User: My starting design is a nanobody against an exosome protein from a Nitrososphaerota archaeon, possibly just one domain of it. How does it sit?

Target: MAGNEIQSVEVSFFVHATEDESRLVRAVSSFFSLSEPEVEALEGHFGNRISHVTFRVTREGAARLFSRIVALLSGEETVAILGDRGRNIDERGALYLRFSKQELLAGRLVLAENDPVRLKLKPRGYLKGDPATFYAARLGRHPH

Starting nanobody: EVQLVESGGGLVQAGGSLRLSCVASGITISGDAMAWYRQPPGNERDWVATIVDSITSYADSVKGRFTVSRDNAKNTLYLQMNSLEPEDTATYYCWDYDIEIWGQGTLVTVSS

Structure prediction before any mutation:
Amino acid sequence: MAGNEIQSVEVSFFVHATEDESRLVRAVSSFFSLSEPEVEALEGHFGNRISHVTFRVTREGAARLFSRIVALLSGEETVAILGDRGRNIDERGALYLRFSKQELLAGRLVLAENDPVRLKLKPRGYLKGDPATFYAARLGRHPH
Amino acid sequence: EVQLVESGGGLVQAGGSLRLSCVASGITISGDAMAWYRQPPGNERDWVATIVDSITSYADSVKGRFTVSRDNAKNTLYLQMNSLEPEDTATYYCWDYDIEIWGQGTLVTVSS
Repeated sequence: MAGNEIQSVEVSFFVHATEDESRLVRAVSSFFSLSEPEVEALEGHFGNRISHVTFRVTREGAARLFSRIVALLSGEETVAILGDRGRNIDERGALYLRFSKQELLAGRLVLAENDPVRLKLKPRGYLKGDPATFYAARLGRHPH
Repeated sequence: EVQLVESGGGLVQAGGSLRLSCVASGITISGDAMAWYRQPPGNERDWVATIVDSITSYADSVKGRFTVSRDNAKNTLYLQMNSLEPEDTATYYCWDYDIEIWGQGTLVTVSS
């Protein structure tokens, strides 16, 4: 399985009081084949609710998820992700991907920066050298 | 380097006001989900407020007294703190959910 070099994937997003939490959770869970999330309520007892939803996948599930993401990304999207290293790759080698919540509800995977579904991918083992080079090789370039 | 740097802390009398700033450098934070946390002396870090897009939420202990906001042109997150109480004494940290970085913290001391 491609992506056995990925230790874990964390998928997270916010749910606002005006959004349907169950619908968003089902859409994201179904799209990425995820299990049960953790949900943190960011509110006082009588305030506006914001929920922070987090799914965590490890080992073989993370490898499968990474491989699926690679297959779904266009060459242009791959270039965009790798071109913004400071935002998308941290000092420990984690890769951050951000997709539109609304497009996911429609069954499409589209990069977005505002209020996204965020994926944090942690590499397995011991990356030596430049993490960006590691991801460039795995994400692959697809000229369009 | 990507950094978040808090400022604006200090000593203030109970009932006073302070405005904290969190300035991002090396990265643009407009549109990021951001939060303020605080760590009272000898205690764990507590959630204070979160902003996602234009929507804000607050812990009960600060609701009505604190306001989180941001200025995208200045790449800055703010916490306006009014009607301060001694129980608000803490080191205040900003957090960016989207890139998972903490600021260094700024100390607020509220004297009775």

Advisor: All structures and outcomes here are computed predictions, with no binding measurements behind them. Numbering is sequential along each chain, not by an antibody scheme.

The binder's CDR2 and nearby framework lie along the target's stretch from L42 to I50. Binder A33, V52 and Y97 gather around target F14. In CDR1, I27 and D32 meet target R87, while in CDR3, E100 forms salt bridges with target R118 and K120.

User: What does S57D do in CDR2?

Advisor: Predicted binding is weaker. Serine hydrogen-bonds to the backbone of target L42 and N48, whereas aspartate keeps only the packing against target I50. A likely reason is that its carboxylate cannot donate a hydrogen bond as the hydroxyl can. S57 stays.

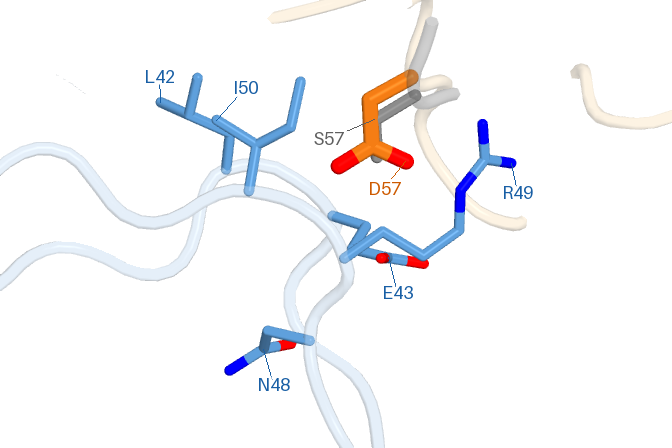
S57D, with the old side chain in gray, the new in orange, and target residues including L42, N48 and I50 in blue. Here and below, any dashes link polar atoms that lie close in one sampled model; the description keeps to bonds found in a majority of the models.

User: And Y58F, next door?

Advisor: This variant ranks better and becomes the best design so far. Either residue makes a backbone-to-backbone hydrogen bond with target G44, so the contacts do not explain why removing the hydroxyl helps.

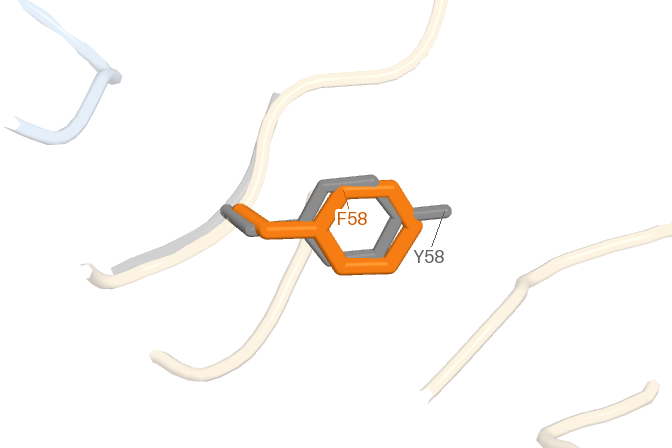
Y58F, with no target residue near enough to draw.

User: What about I27S in CDR1?

Advisor: Computed binding goes down. Isoleucine rests against target R87, but the smaller serine finds no lasting contact. The pose shifts: binder I29 and S30 now reach R87, while binder D32 loses its salt bridge to it. The new contacts apparently fail to compensate, and I27 is kept.

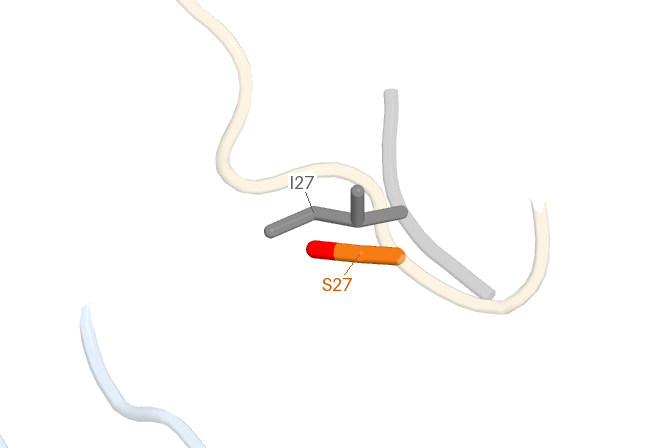
I27S, with the old binder laid onto the new pose and no target residue near enough to draw.

User: How does I99Y fare in CDR3?

Advisor: Predicted affinity rises. Isoleucine only grazes the target. Tyrosine hydrogen-bonds to the backbone and side chain of target R87 and to target R98, lies against target Y96, and bonds through its own backbone to target K120. A ring with a polar tip seems to suit this mix of aromatic and polar groups. Some contacts elsewhere disappear, including binder F58's bond to target G44, but I99Y is carried forward with Y58F.

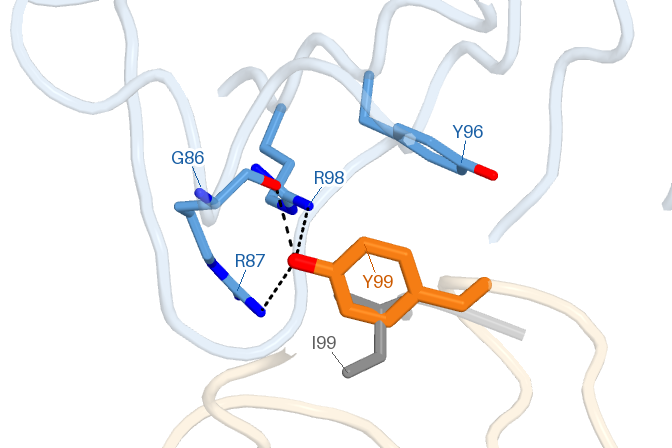
I99Y beside target G86, R87, Y96 and R98.

User: What happens with Y97F in the same loop?

Advisor: It is inferior by the score, so Y97 remains. Both rings sit against target F14 and H52. The hydroxyl appears to contribute something, though the contacts do not reveal what.

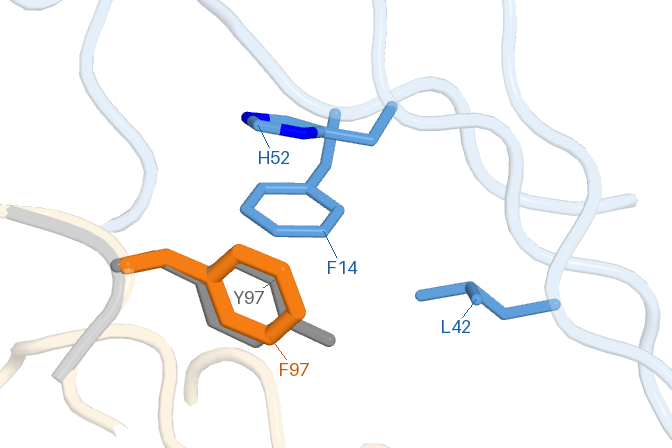
Y97F beside target F14, L42 and H52.

User: What if F58W and D98N come together?

Advisor: Computed binding goes up, making this the best design so far. In CDR2, F58 by now only brushes target G44, and tryptophan restores the backbone hydrogen bond. In CDR3, neutral asparagine replaces aspartate's salt bridge to target R98 with a hydrogen bond and keeps the backbone bond to target R118. Neither substitution is tested alone, so the credit cannot be divided.

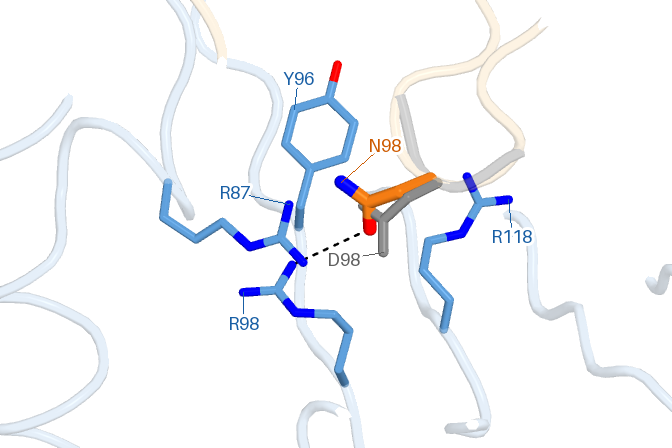
D98N beside target R87, Y96, R98 and R118.

User: And Y99P on that design?

Advisor: It ranks far worse. Proline touches target R87 and Y96, but tyrosine's hydrogen bonds to target R87 and K120 vanish, as does binder N98's backbone bond to target R118. Proline has neither a hydroxyl nor a backbone NH, and its rigidity may also distort the loop. Y99 is retained.

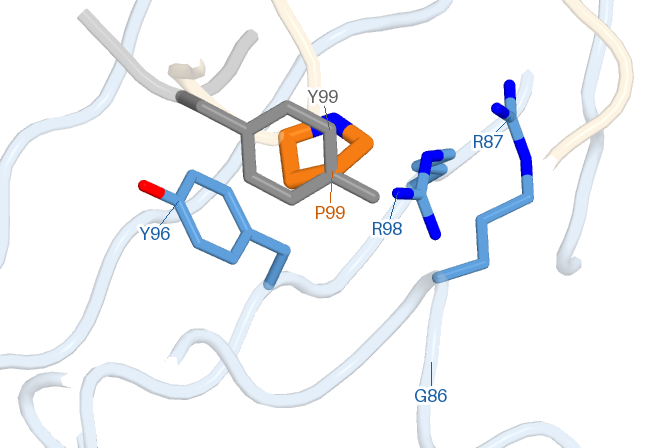
Y99P beside target G86, R87, Y96 and R98.

User: How about S57R with Y97K?

Advisor: Predicted affinity falls sharply, and the pair is dropped. The variant has no reliable placement, so its contacts cannot be read. Arginine may be too long for serine's spot by target L42 and N48, and lysine offers no ring to target F14 and H52. Either or both could be responsible.

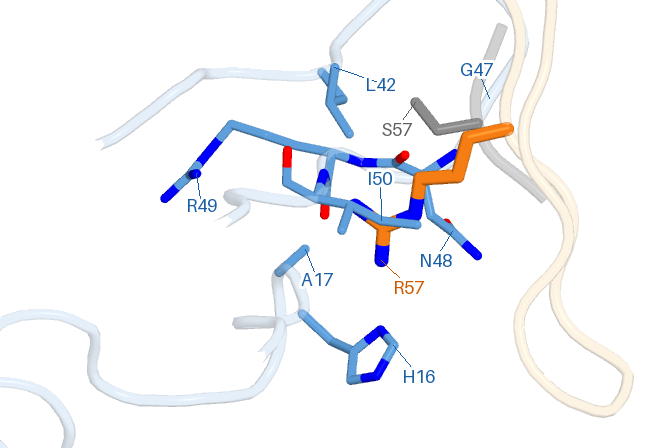
S57R, with the variant laid onto the earlier design's pose, near target residues including L42, N48 and I50.

User: What does D53T do in CDR2?

Advisor: Computed binding is essentially unchanged. Aspartate skims target N114 and D115. Threonine settles against D115, but binder V52 loses its own contact there, which may make it an even trade. D53 stays.

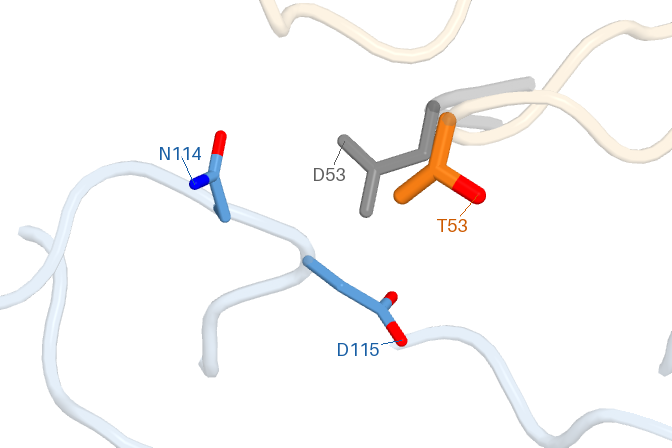
D53T beside target N114 and D115.

User: What about Y99L?

Advisor: Predicted binding is much weaker, and the pose is too uncertain to interpret. Leucine is hydrophobic but cannot supply tyrosine's side-chain hydrogen bonds to target R87 or a flat ring against target Y96, which plausibly explains the drop. The design keeps Y99.

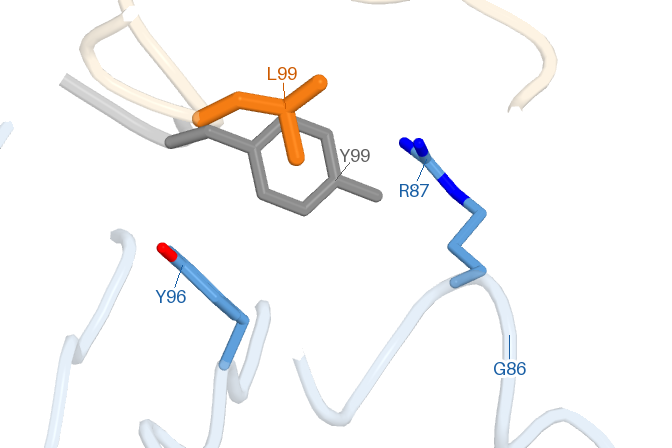
Y99L beside target G86, R87 and Y96.

User: How does S57D fare on the best design so far?

Advisor: Here it ranks far worse and is again set aside. As before, packing on target I50 survives while the hydrogen bonds to the backbone of target L42 and N48 go. The intervening substitutions do not seem to make this site more welcoming to a carboxylate.

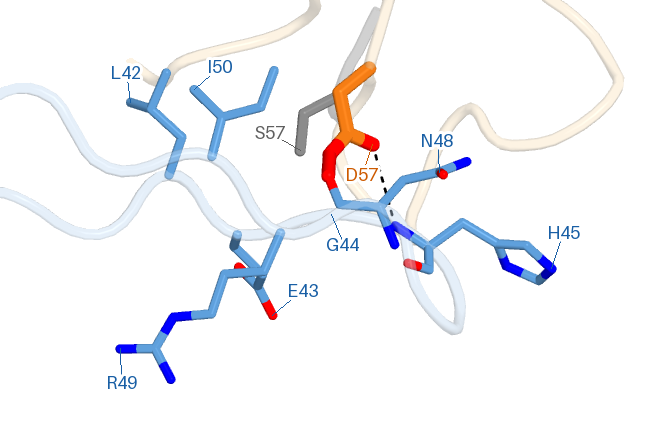
S57D beside target residues including L42, G44, N48 and I50.

User: And T50I in CDR2?

Advisor: The two designs are about level by the score. Threonine leans on target L42, whereas isoleucine meets target F14, and binder S57 loses its bond to the L42 backbone. Another modestly sized, branched side chain seems tolerated without benefit, so T50 remains.

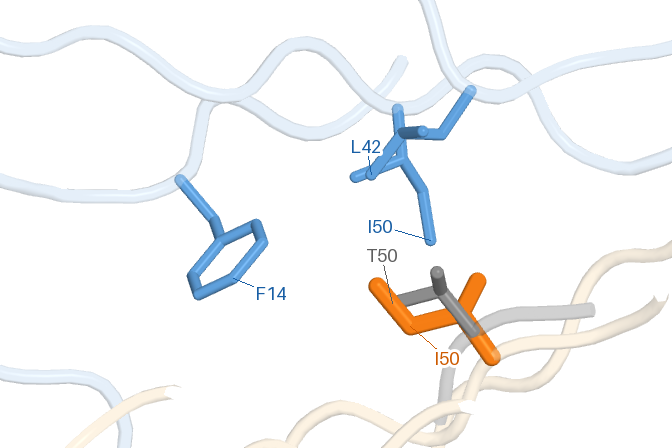
Binder T50I beside target F14, L42 and I50.

User: What about T50W?

Advisor: Computed binding goes down steeply, and no dependable pose emerges. Since threonine and isoleucine both fit near target L42 and F14, the likeliest inference is that tryptophan is too bulky for the space. It is not kept.

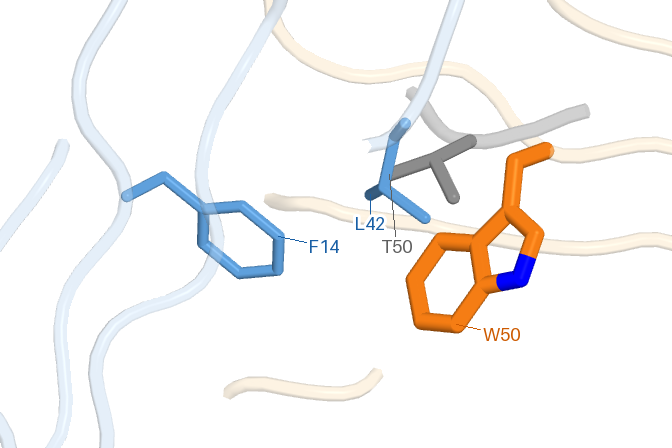
T50W beside target F14 and L42.

User: What comes of T28W in CDR1 with E100K in CDR3?

Advisor: The variant is far inferior by the score. T28's backbone bond to target R87 gives way to tryptophan packing on target G86 and R87 and bonding to the G86 backbone. Lysine abandons E100's salt bridges with target R118 and K120 and pairs with target E40. The pose shifts, and binder D32 loses its salt bridge to R87. Reversing the charge beside a basic patch is a plausible cause, but the substitutions are not separated. Neither is carried forward.

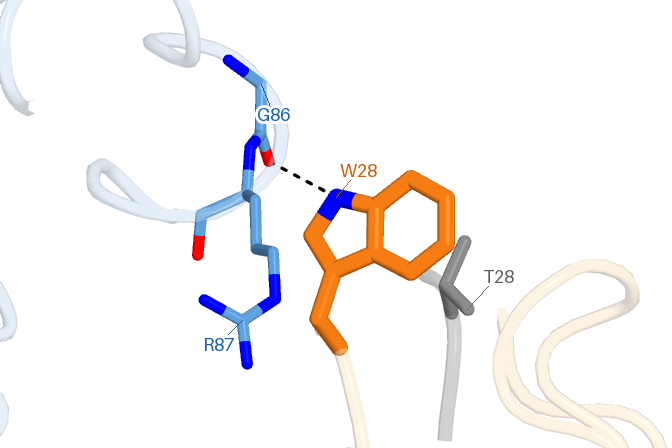
T28W beside target G86 and R87.

User: What does S30N do in CDR1?

Advisor: Predicted affinity holds about steady. Serine and asparagine alike make only glancing contact with target R87, so this polar swap probably has little to act on. S30 stays.

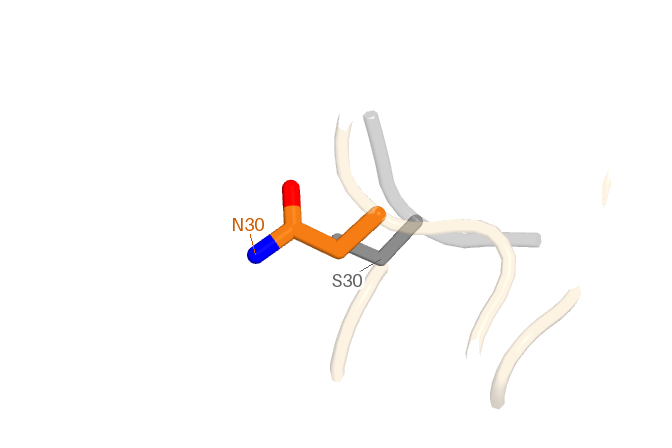
S30N, with no target residue near enough to draw.

User: And Y99M?

Advisor: Predicted affinity falls a long way. Methionine preserves the packing against target Y96 but loses the hydrogen bonds to target R87 and K120, and binder T50 loses contact with target L42. As with isoleucine, proline and leucine, a nonpolar side chain seems unable to match tyrosine here.

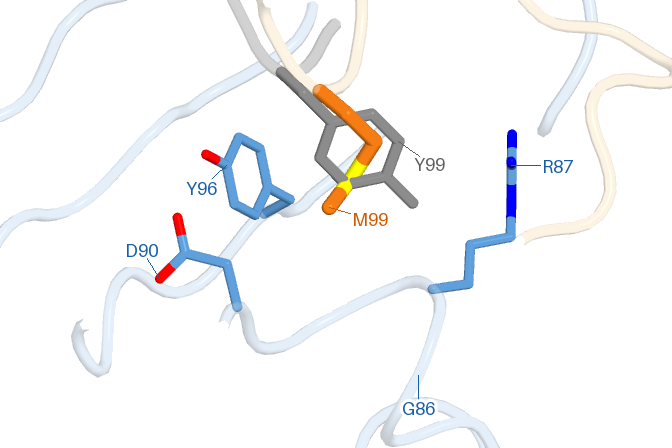
Y99M beside target G86, R87, D90 and Y96.

User: Which design is best overall?

Advisor: The one carrying Y58W, D98N and I99Y, with position 58 reached by way of phenylalanine. It ranks far better than the start, and its interface is predicted with confidence.

Final design: EVQLVESGGGLVQAGGSLRLSCVASGITISGDAMAWYRQPPGNERDWVATIVDSITSWADSVKGRFTVSRDNAKNTLYLQMNSLEPEDTATYYCWDYNYEIWGQGTLVTVSS

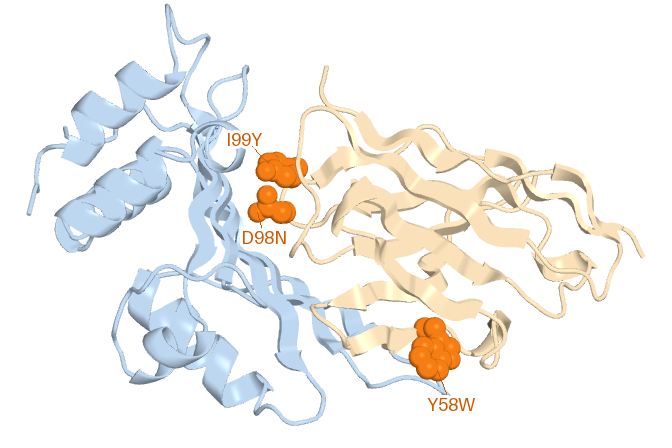
The whole final complex, with the target in pale blue, the binder in pale orange, and side chains that differ from the start as orange spheres.

User: What does this target want from a binder?

Advisor: In CDR3, the predictions favor tyrosine at 99, packing on target Y96 and hydrogen-bonding to target R87, and tyrosine at 97 against target F14 and H52. In CDR2, they favor a small hydroxyl side chain at 57 for the backbone of target L42 and N48, and modest size at 50. Binder W58 and N98 are favored as a pair. Acidic binder residues at 32 and 100 complement target R87, R118 and K120, though neither position is tested alone, and positions 30 and 53 tolerate the polar swaps tried.

The predictions argue against nonpolar replacements at 99, phenylalanine at 97, aspartate at 57, tryptophan at 50 and serine at 27, as well as the combinations S57R with Y97K and T28W with E100K.